Side-chain substitutions in a minibinder against a bacterial N-acetyltransferase

The target is UDP-4-amino-4,6-dideoxy-N-acetyl-beta-L-altrosamine N-acetyltransferase, from Pseudomonadota.

Target sequence: MLTSKRIRLRAIEEQDLEIMAKWRSDPSVYEYFYEYLPISVRQQKNWYERQLSDSSEINFIVADKANEPVGTVSIYHIDRRNRKAEWGRLIIGDPKARAGGIGAEIEALVLEYAFEHLNIHKLYCEVLVENRSVVELHKKFGFRQEGVLSEHAFKAGKYVDVAALAMLDHEYKVQRESGRLASVFARMNAD

Starting binder sequence: GLKAAQDQVIAAVANAGTSPAIKKIVAELKKVDFNKMTIPQIYALLAKNLDLLGDPKLYDKLWDQAVDIIQKQLKKNLEEAKKKNQ

Modelled complex:
Amino acid sequence: MLTSKRIRLRAIEEQDLEIMAKWRSDPSVYEYFYEYLPISVRQQKNWYERQLSDSSEINFIVADKANEPVGTVSIYHIDRRNRKAEWGRLIIGDPKARAGGIGAEIEALVLEYAFEHLNIHKLYCEVLVENRSVVELHKKFGFRQEGVLSEHAFKAGKYVDVAALAMLDHEYKVQRESGRLASVFARMNAD
Amino acid sequence: GLKAAQDQVIAAVANAGTSPAIKKIVAELKKVDFNKMTIPQIYALLAKNLDLLGDPKLYDKLWDQAVDIIQKQLKKNLEEAKKKNQ
């Protein structure tokens, strides 16, 4: 749970805040994330302190085998009554890690945690329609597009559309047992 | 069934080259019957055998090809099963 041969999803520590702020200030990173704007290290620390007591979200550092931060991912808007949550805030800050395909492993670990540990029924996410590679990646793992949110975000001087994607717990089970998700787990756990 | 997918996976590996590692992997894949294995077992077998290549880029290429082949066949099998149940 939360671990593969290459990466681990771990809690955010104070020493991570500087690199997190750097990633959010990088135009190549935030251009495709309408929820993240450039922030100072002080702003990042203030957010960090607030999230420590916020039971509606779980924020991870994606760490390599040496425990060095290479990205972030979160599960948030956790609604325990309706058993639903959103996931996202996915950053892969290291260009080599982006080229190395760890995005699939991060997604697999998030799905496993959400559906098997948190017992979520519906996991959903929002992706800029223009970020076609991420939309297609999520669909390959069994996310279904439920709609397009017209002009849902303001970015770079214009309003842009957002794709709404979701996966249900029984759909996760099929993907985990025999879909593309099964292939990711088999490879992640191979000796 | 998965016989066609197994043959196609074996062909994809064989087409990648003629090294001793490739020949060994092809031989190991011919020793099993995908129809007698669960999908996770098939992927575990592939991961173990492709690791013999010692070449991460070739591993990734053949892995992606093998997964695509298997997933396409599973989709076909599901559609055929739905038609038999209609």

All structures and binding effects here are computed predictions, not laboratory measurements.

The starting binder is our template, the design to beat. What does p.Trp63Glu do, replacing a helix 4 tryptophan that rests against the target's Ser183 and Arg187?

Prediction: A large predicted gain, and this variant becomes the template. Glu63 forms salt bridges with the target's Arg180 and Arg187 and a hydrogen bond to Ser183. A carboxylate probably suits this positive, polar patch better than a bulky ring. Elsewhere, binder Tyr43 gains a hydrogen bond to the backbone of target Ser178, while binder Asp60 and Asp68 lose their salt bridges.

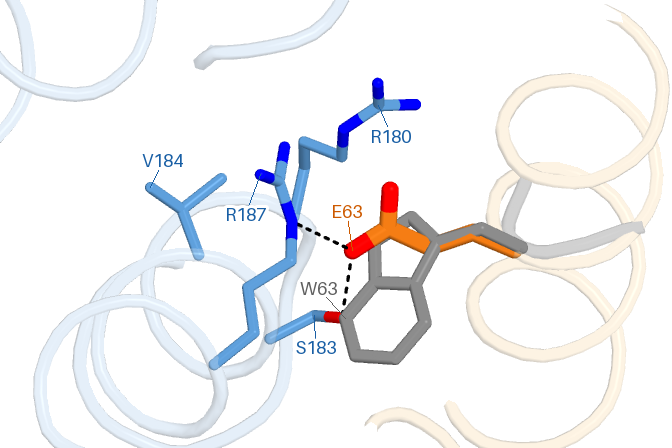
The p.Trp63Glu site with the old binder overlaid on the new pose: old side chain gray, new one orange, and target Arg180, Ser183, Val184 and Arg187 blue. Throughout, dashed lines are the polar contacts of just the one model drawn; a bond that most other predictions lack is treated as absent in the text.

How does p.His63 chemistry compare, when p.Glu63His replaces the glutamate touching those target arginines and Ser183?

Prediction: Computed affinity decreases sharply, so Glu63 stays. Histidine hydrogen-bonds to target Arg180 and Ser183 but makes no salt bridge. Together with the tryptophan result, this suggests that negative charge matters here.

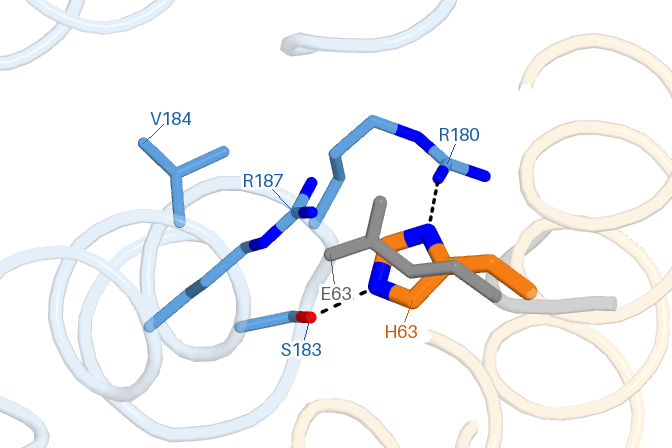
The p.Glu63His site with target Arg180, Ser183, Val184 and Arg187.

Binder Pro56, in helix 4, has no lasting contact with the target. What follows from p.Pro56Glu?

Prediction: The substitution is predicted to boost binding and joins the template. Glu56 forms a salt bridge with target Arg187, which also gains a salt bridge from binder Asp51 and a hydrogen bond from binder Tyr59, while parting from Glu63. The benefit may come from giving Arg187 its own set of partners.

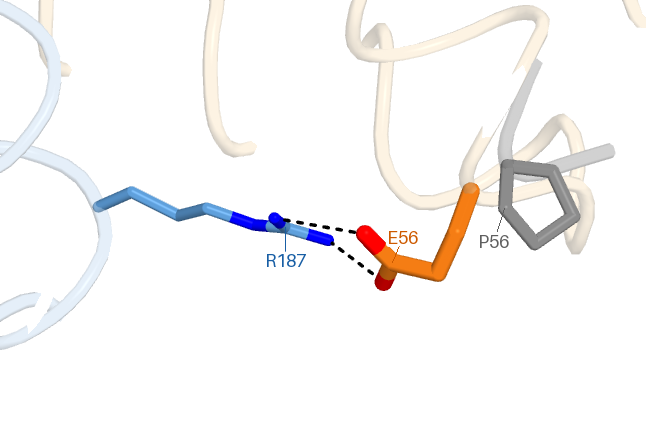
The p.Pro56Glu site beside target Arg187.

In the binder, Asp51 of helix 3 now pairs with target Arg187, and Gln71 of helix 4 lies against target Ser178 and Gly179. How does p.Asp51Ile/p.Gln71His fare?

Prediction: The pair is strongly disfavored by the calculation. His71 adds hydrogen bonds to target Gln175 and Ser178, but Ile51 makes no stable contact, and binder Glu56 also loses Arg187. Disruption around that arginine is a plausible cause, though this trial cannot separate the substitutions.

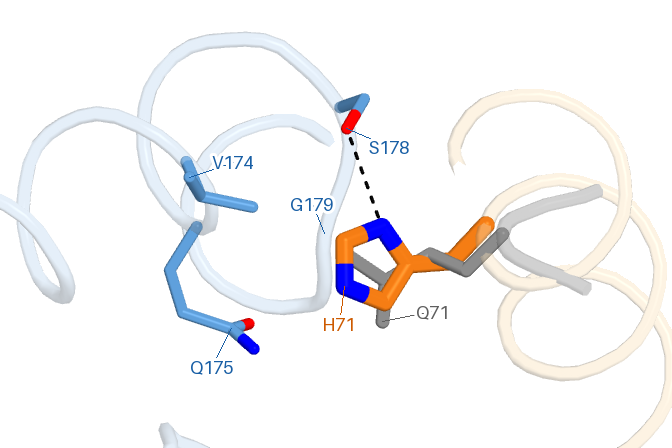
The p.Gln71His site with target Val174, Gln175, Ser178 and Gly179.

What if p.Glu56Gln turns another acid paired with target Arg187 into a neutral amide?

Prediction: A predicted loss, and the template keeps Glu56. Gln56 only grazes target Ala99 and Gly100, and binder Asp51 and Tyr59 lose their polar links to Arg187. Since glutamine is about the size of glutamate, charge seems to be what holds this arrangement together.

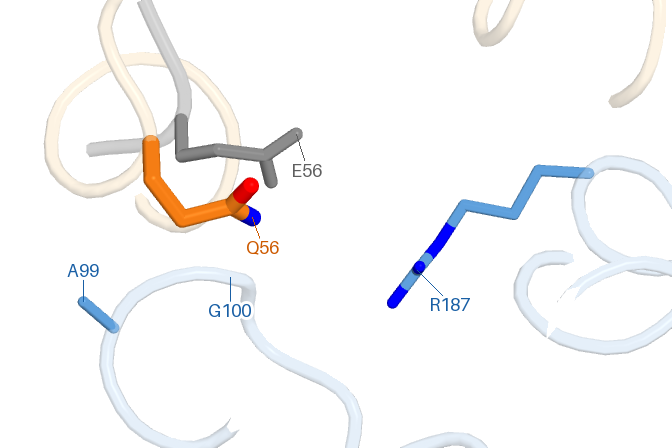
The p.Glu56Gln site with target Ala99, Gly100 and Arg187.

Binder Ile39, in helix 3, leans on target Ser178. What is the effect of trimming it with p.Ile39Val?

Prediction: Predicted affinity is essentially unchanged, and Ile39 stays. Valine touches the same serine, so isoleucine's extra carbon appears to add little.

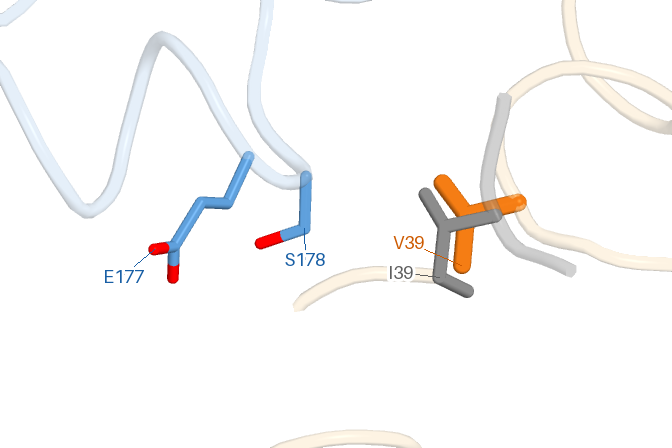
The p.Ile39Val site with target Glu177 and Ser178.

Binder Tyr43, in helix 3, hydrogen-bonds to the backbone of target Ser178 and nestles against that residue, Ala182 and Ser183. Binder Asp64, in helix 4, touches target Lys140 and forms a salt bridge with Arg180. What comes of p.Tyr43Phe/p.Asp64Asn?

Prediction: The pair is predicted to diminish binding greatly and is dropped. The calculation cannot place this variant reliably, so its contacts are unknown. The missing hydroxyl, the missing charge or both could be responsible.

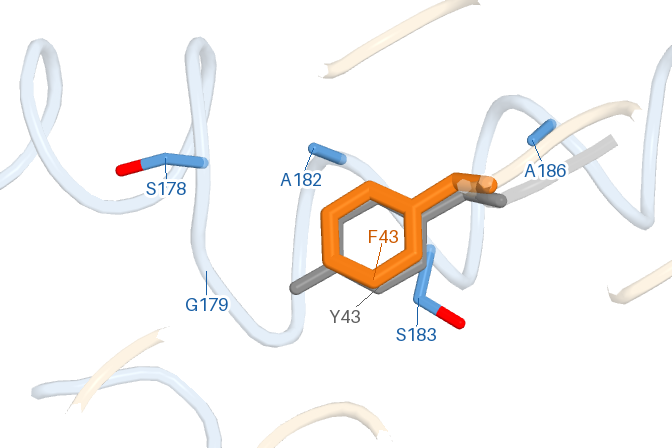
The p.Tyr43Phe site with target Ser178, Gly179, Ala182, Ser183 and Ala186.

What happens when p.Asp51Trp alone puts a large aromatic ring in place of the aspartate paired with target Arg187?

Prediction: A large predicted loss, leaving the template as it was. Trp51 finds no steady partner, and Arg187 also loses its salt bridge to binder Glu56 and its hydrogen bond to binder Tyr59. Removing this acid appears to unsettle its neighbors too.

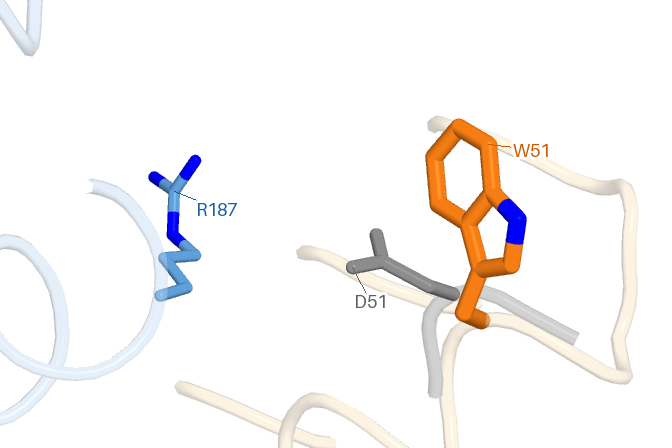
The p.Asp51Trp site beside target Arg187.

Binder Tyr43 meets target Ser178, Ala182 and Ser183, and a turn along helix 3, Ala47 sits against target Arg187. How does p.Tyr43Leu/p.Ala47Glu compare with the template?

Prediction: It is heavily disfavored by the calculation, and no trustworthy bound arrangement emerges. Leucine lacks tyrosine's ring and hydroxyl, and glutamate might crowd a spot that fits alanine, but neither can be singled out.

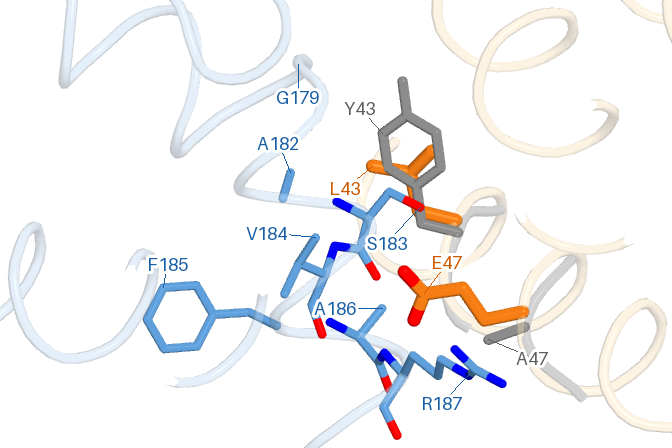
The p.Tyr43Leu/p.Ala47Glu variant overlaid on the template's pose, with target Gly179 and Ala182 through Arg187.

What does p.Tyr43His do, offering a smaller polar ring where tyrosine bonds to the backbone of target Ser178?

Prediction: Modelled affinity decreases steeply, so Tyr43 remains. Histidine still lies against target Ala182 and Ser183 but loses Ser178, probably because it is too short to reach that backbone.

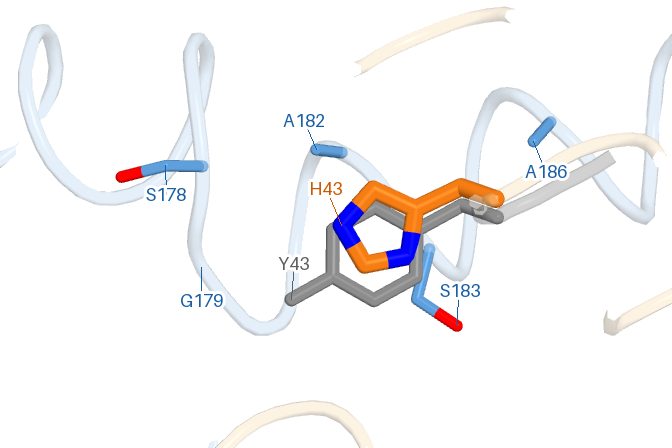
The p.Tyr43His site with target Ser178, Gly179, Ala182, Ser183 and Ala186.

And what about p.Tyr43Phe alone, which keeps the ring and removes the hydroxyl facing target Ser178?

Prediction: This too is predicted to diminish binding greatly. Phe43 retains the packing against target Ser178, Ala182 and Ser183, but not the backbone hydrogen bond. That points to the hydroxyl as important, although contacts also shift around target Arg180 and Arg187.

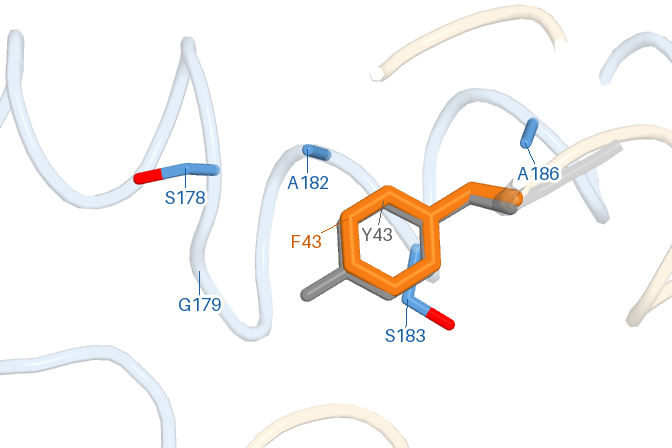
The lone p.Tyr43Phe substitution with target Ser178, Gly179, Ala182, Ser183 and Ala186.

Binder Leu2 lies in a loop with no persistent target contact, and Ala44 in helix 3 only brushes target Ala186. What results from p.Leu2Met/p.Ala44Thr?

Prediction: The pair is favored by the calculation, and both substitutions enter the template. Met2 has no steady contact either, and Thr44 still just brushes Ala186. The contacts do not explain the gain or show which change supplies it.

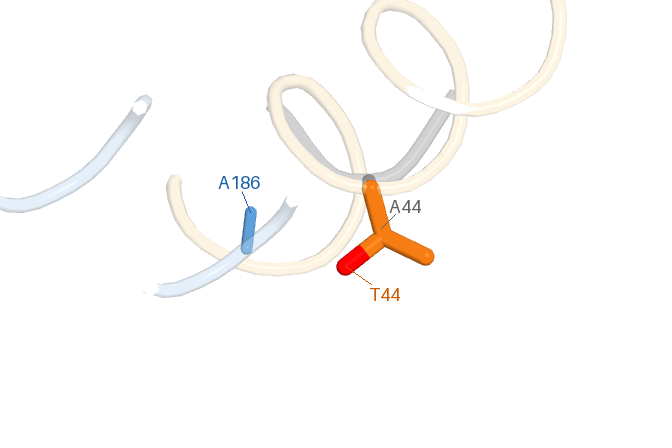
The p.Ala44Thr site beside target Ala186.

With binder Ile39 against target Ser178 and binder Glu56 paired with target Arg187, what does p.Ile39Thr/p.Glu56Asp bring?

Prediction: A large predicted loss, so neither is kept. Thr39 still touches Ser178, but Asp56 has no stable partner, and binder Asp51 and Tyr59 lose their polar links to Arg187. Aspartate may have the charge without the reach, though a cost from the more polar threonine cannot be excluded.

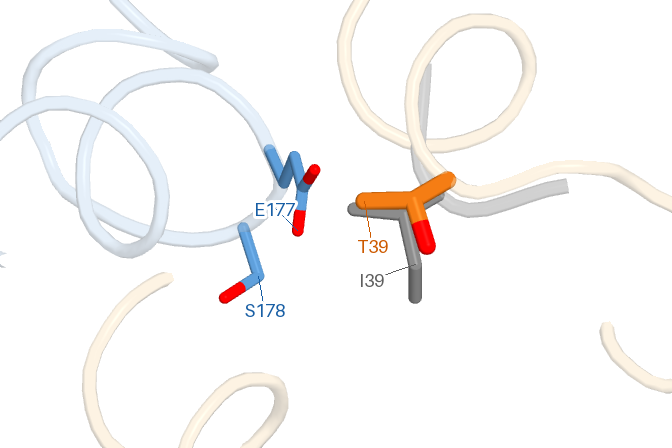
The p.Ile39Thr site with target Glu177 and Ser178.

How does the binder respond to p.Asp64Thr, at the aspartate that touches target Lys140 and pairs with Arg180?

Prediction: Computed binding is about the same, and the template keeps Asp64. Threonine offers Arg180 a hydrogen bond in place of the salt bridge, suggesting that charge is dispensable here.

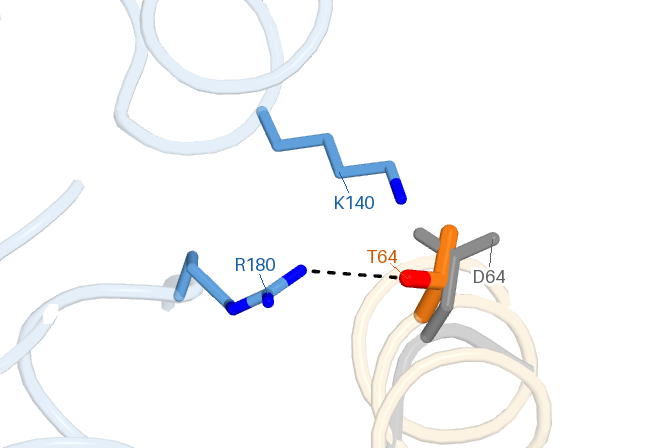
The p.Asp64Thr site with target Lys140 and Arg180.

What if p.Asp51Glu lengthens the helix 3 acid that pairs with target Arg187?

Prediction: Predicted affinity holds roughly level, and Asp51 stays. Glu51 makes the same salt bridge, so charge seems to matter more than exact length at this position.

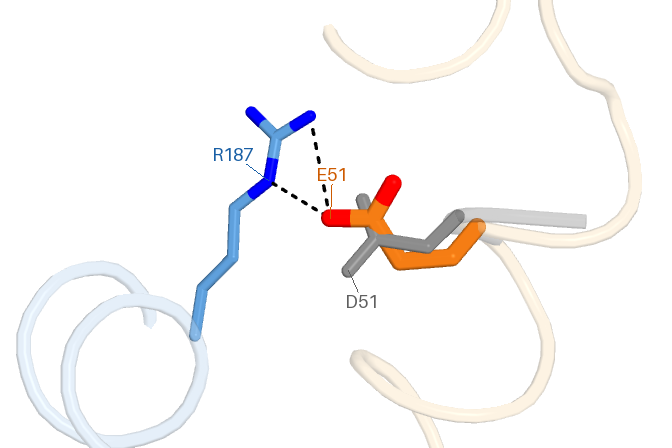
The p.Asp51Glu site beside target Arg187.

The best design overall carries p.Leu2Met/p.Ala44Thr/p.Pro56Glu/p.Trp63Glu. It shows a large predicted gain over the start, with a confidently modelled interface.

Final binder sequence: GMKAAQDQVIAAVANAGTSPAIKKIVAELKKVDFNKMTIPQIYTLLAKNLDLLGDEKLYDKLEDQAVDIIQKQLKKNLEEAKKKNQ

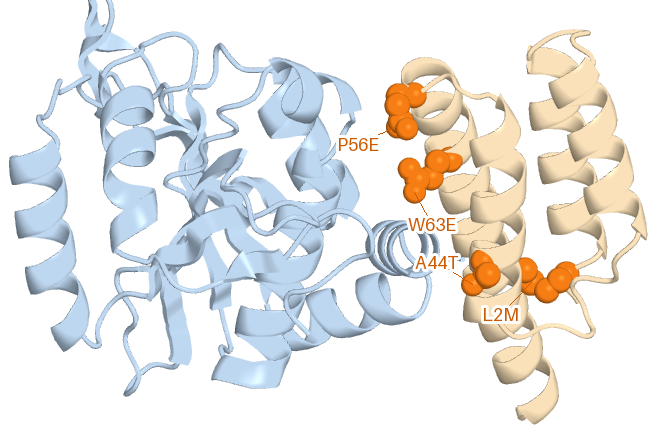
The final complex, with the target pale blue, the binder pale orange and side chains that differ from the start as orange spheres.

Against this target, the predictions favor a binder whose helices 3 and 4 present well-placed acids to the target's Arg180 and Arg187. Glutamate at binder position 63 serves target Arg180 and Ser183. Glutamate at 56 and either acid at 51 engage target Arg187, supported by binder Tyr59 and Ala47. Binder position 43 calls for tyrosine, which both lies against the target helix and reaches the backbone of Ser178.

Other binder positions look more forgiving: 39 accepts isoleucine or valine, and 64 accepts aspartate or threonine. Binder Val67 and Gln71 complete the packing along target Ser178 to Arg180. The calculations argue against tryptophan or histidine at 63, hydrophobic replacements at 51, an uncharged or possibly a shorter side chain at 56, and giving up the tyrosine hydroxyl at 43.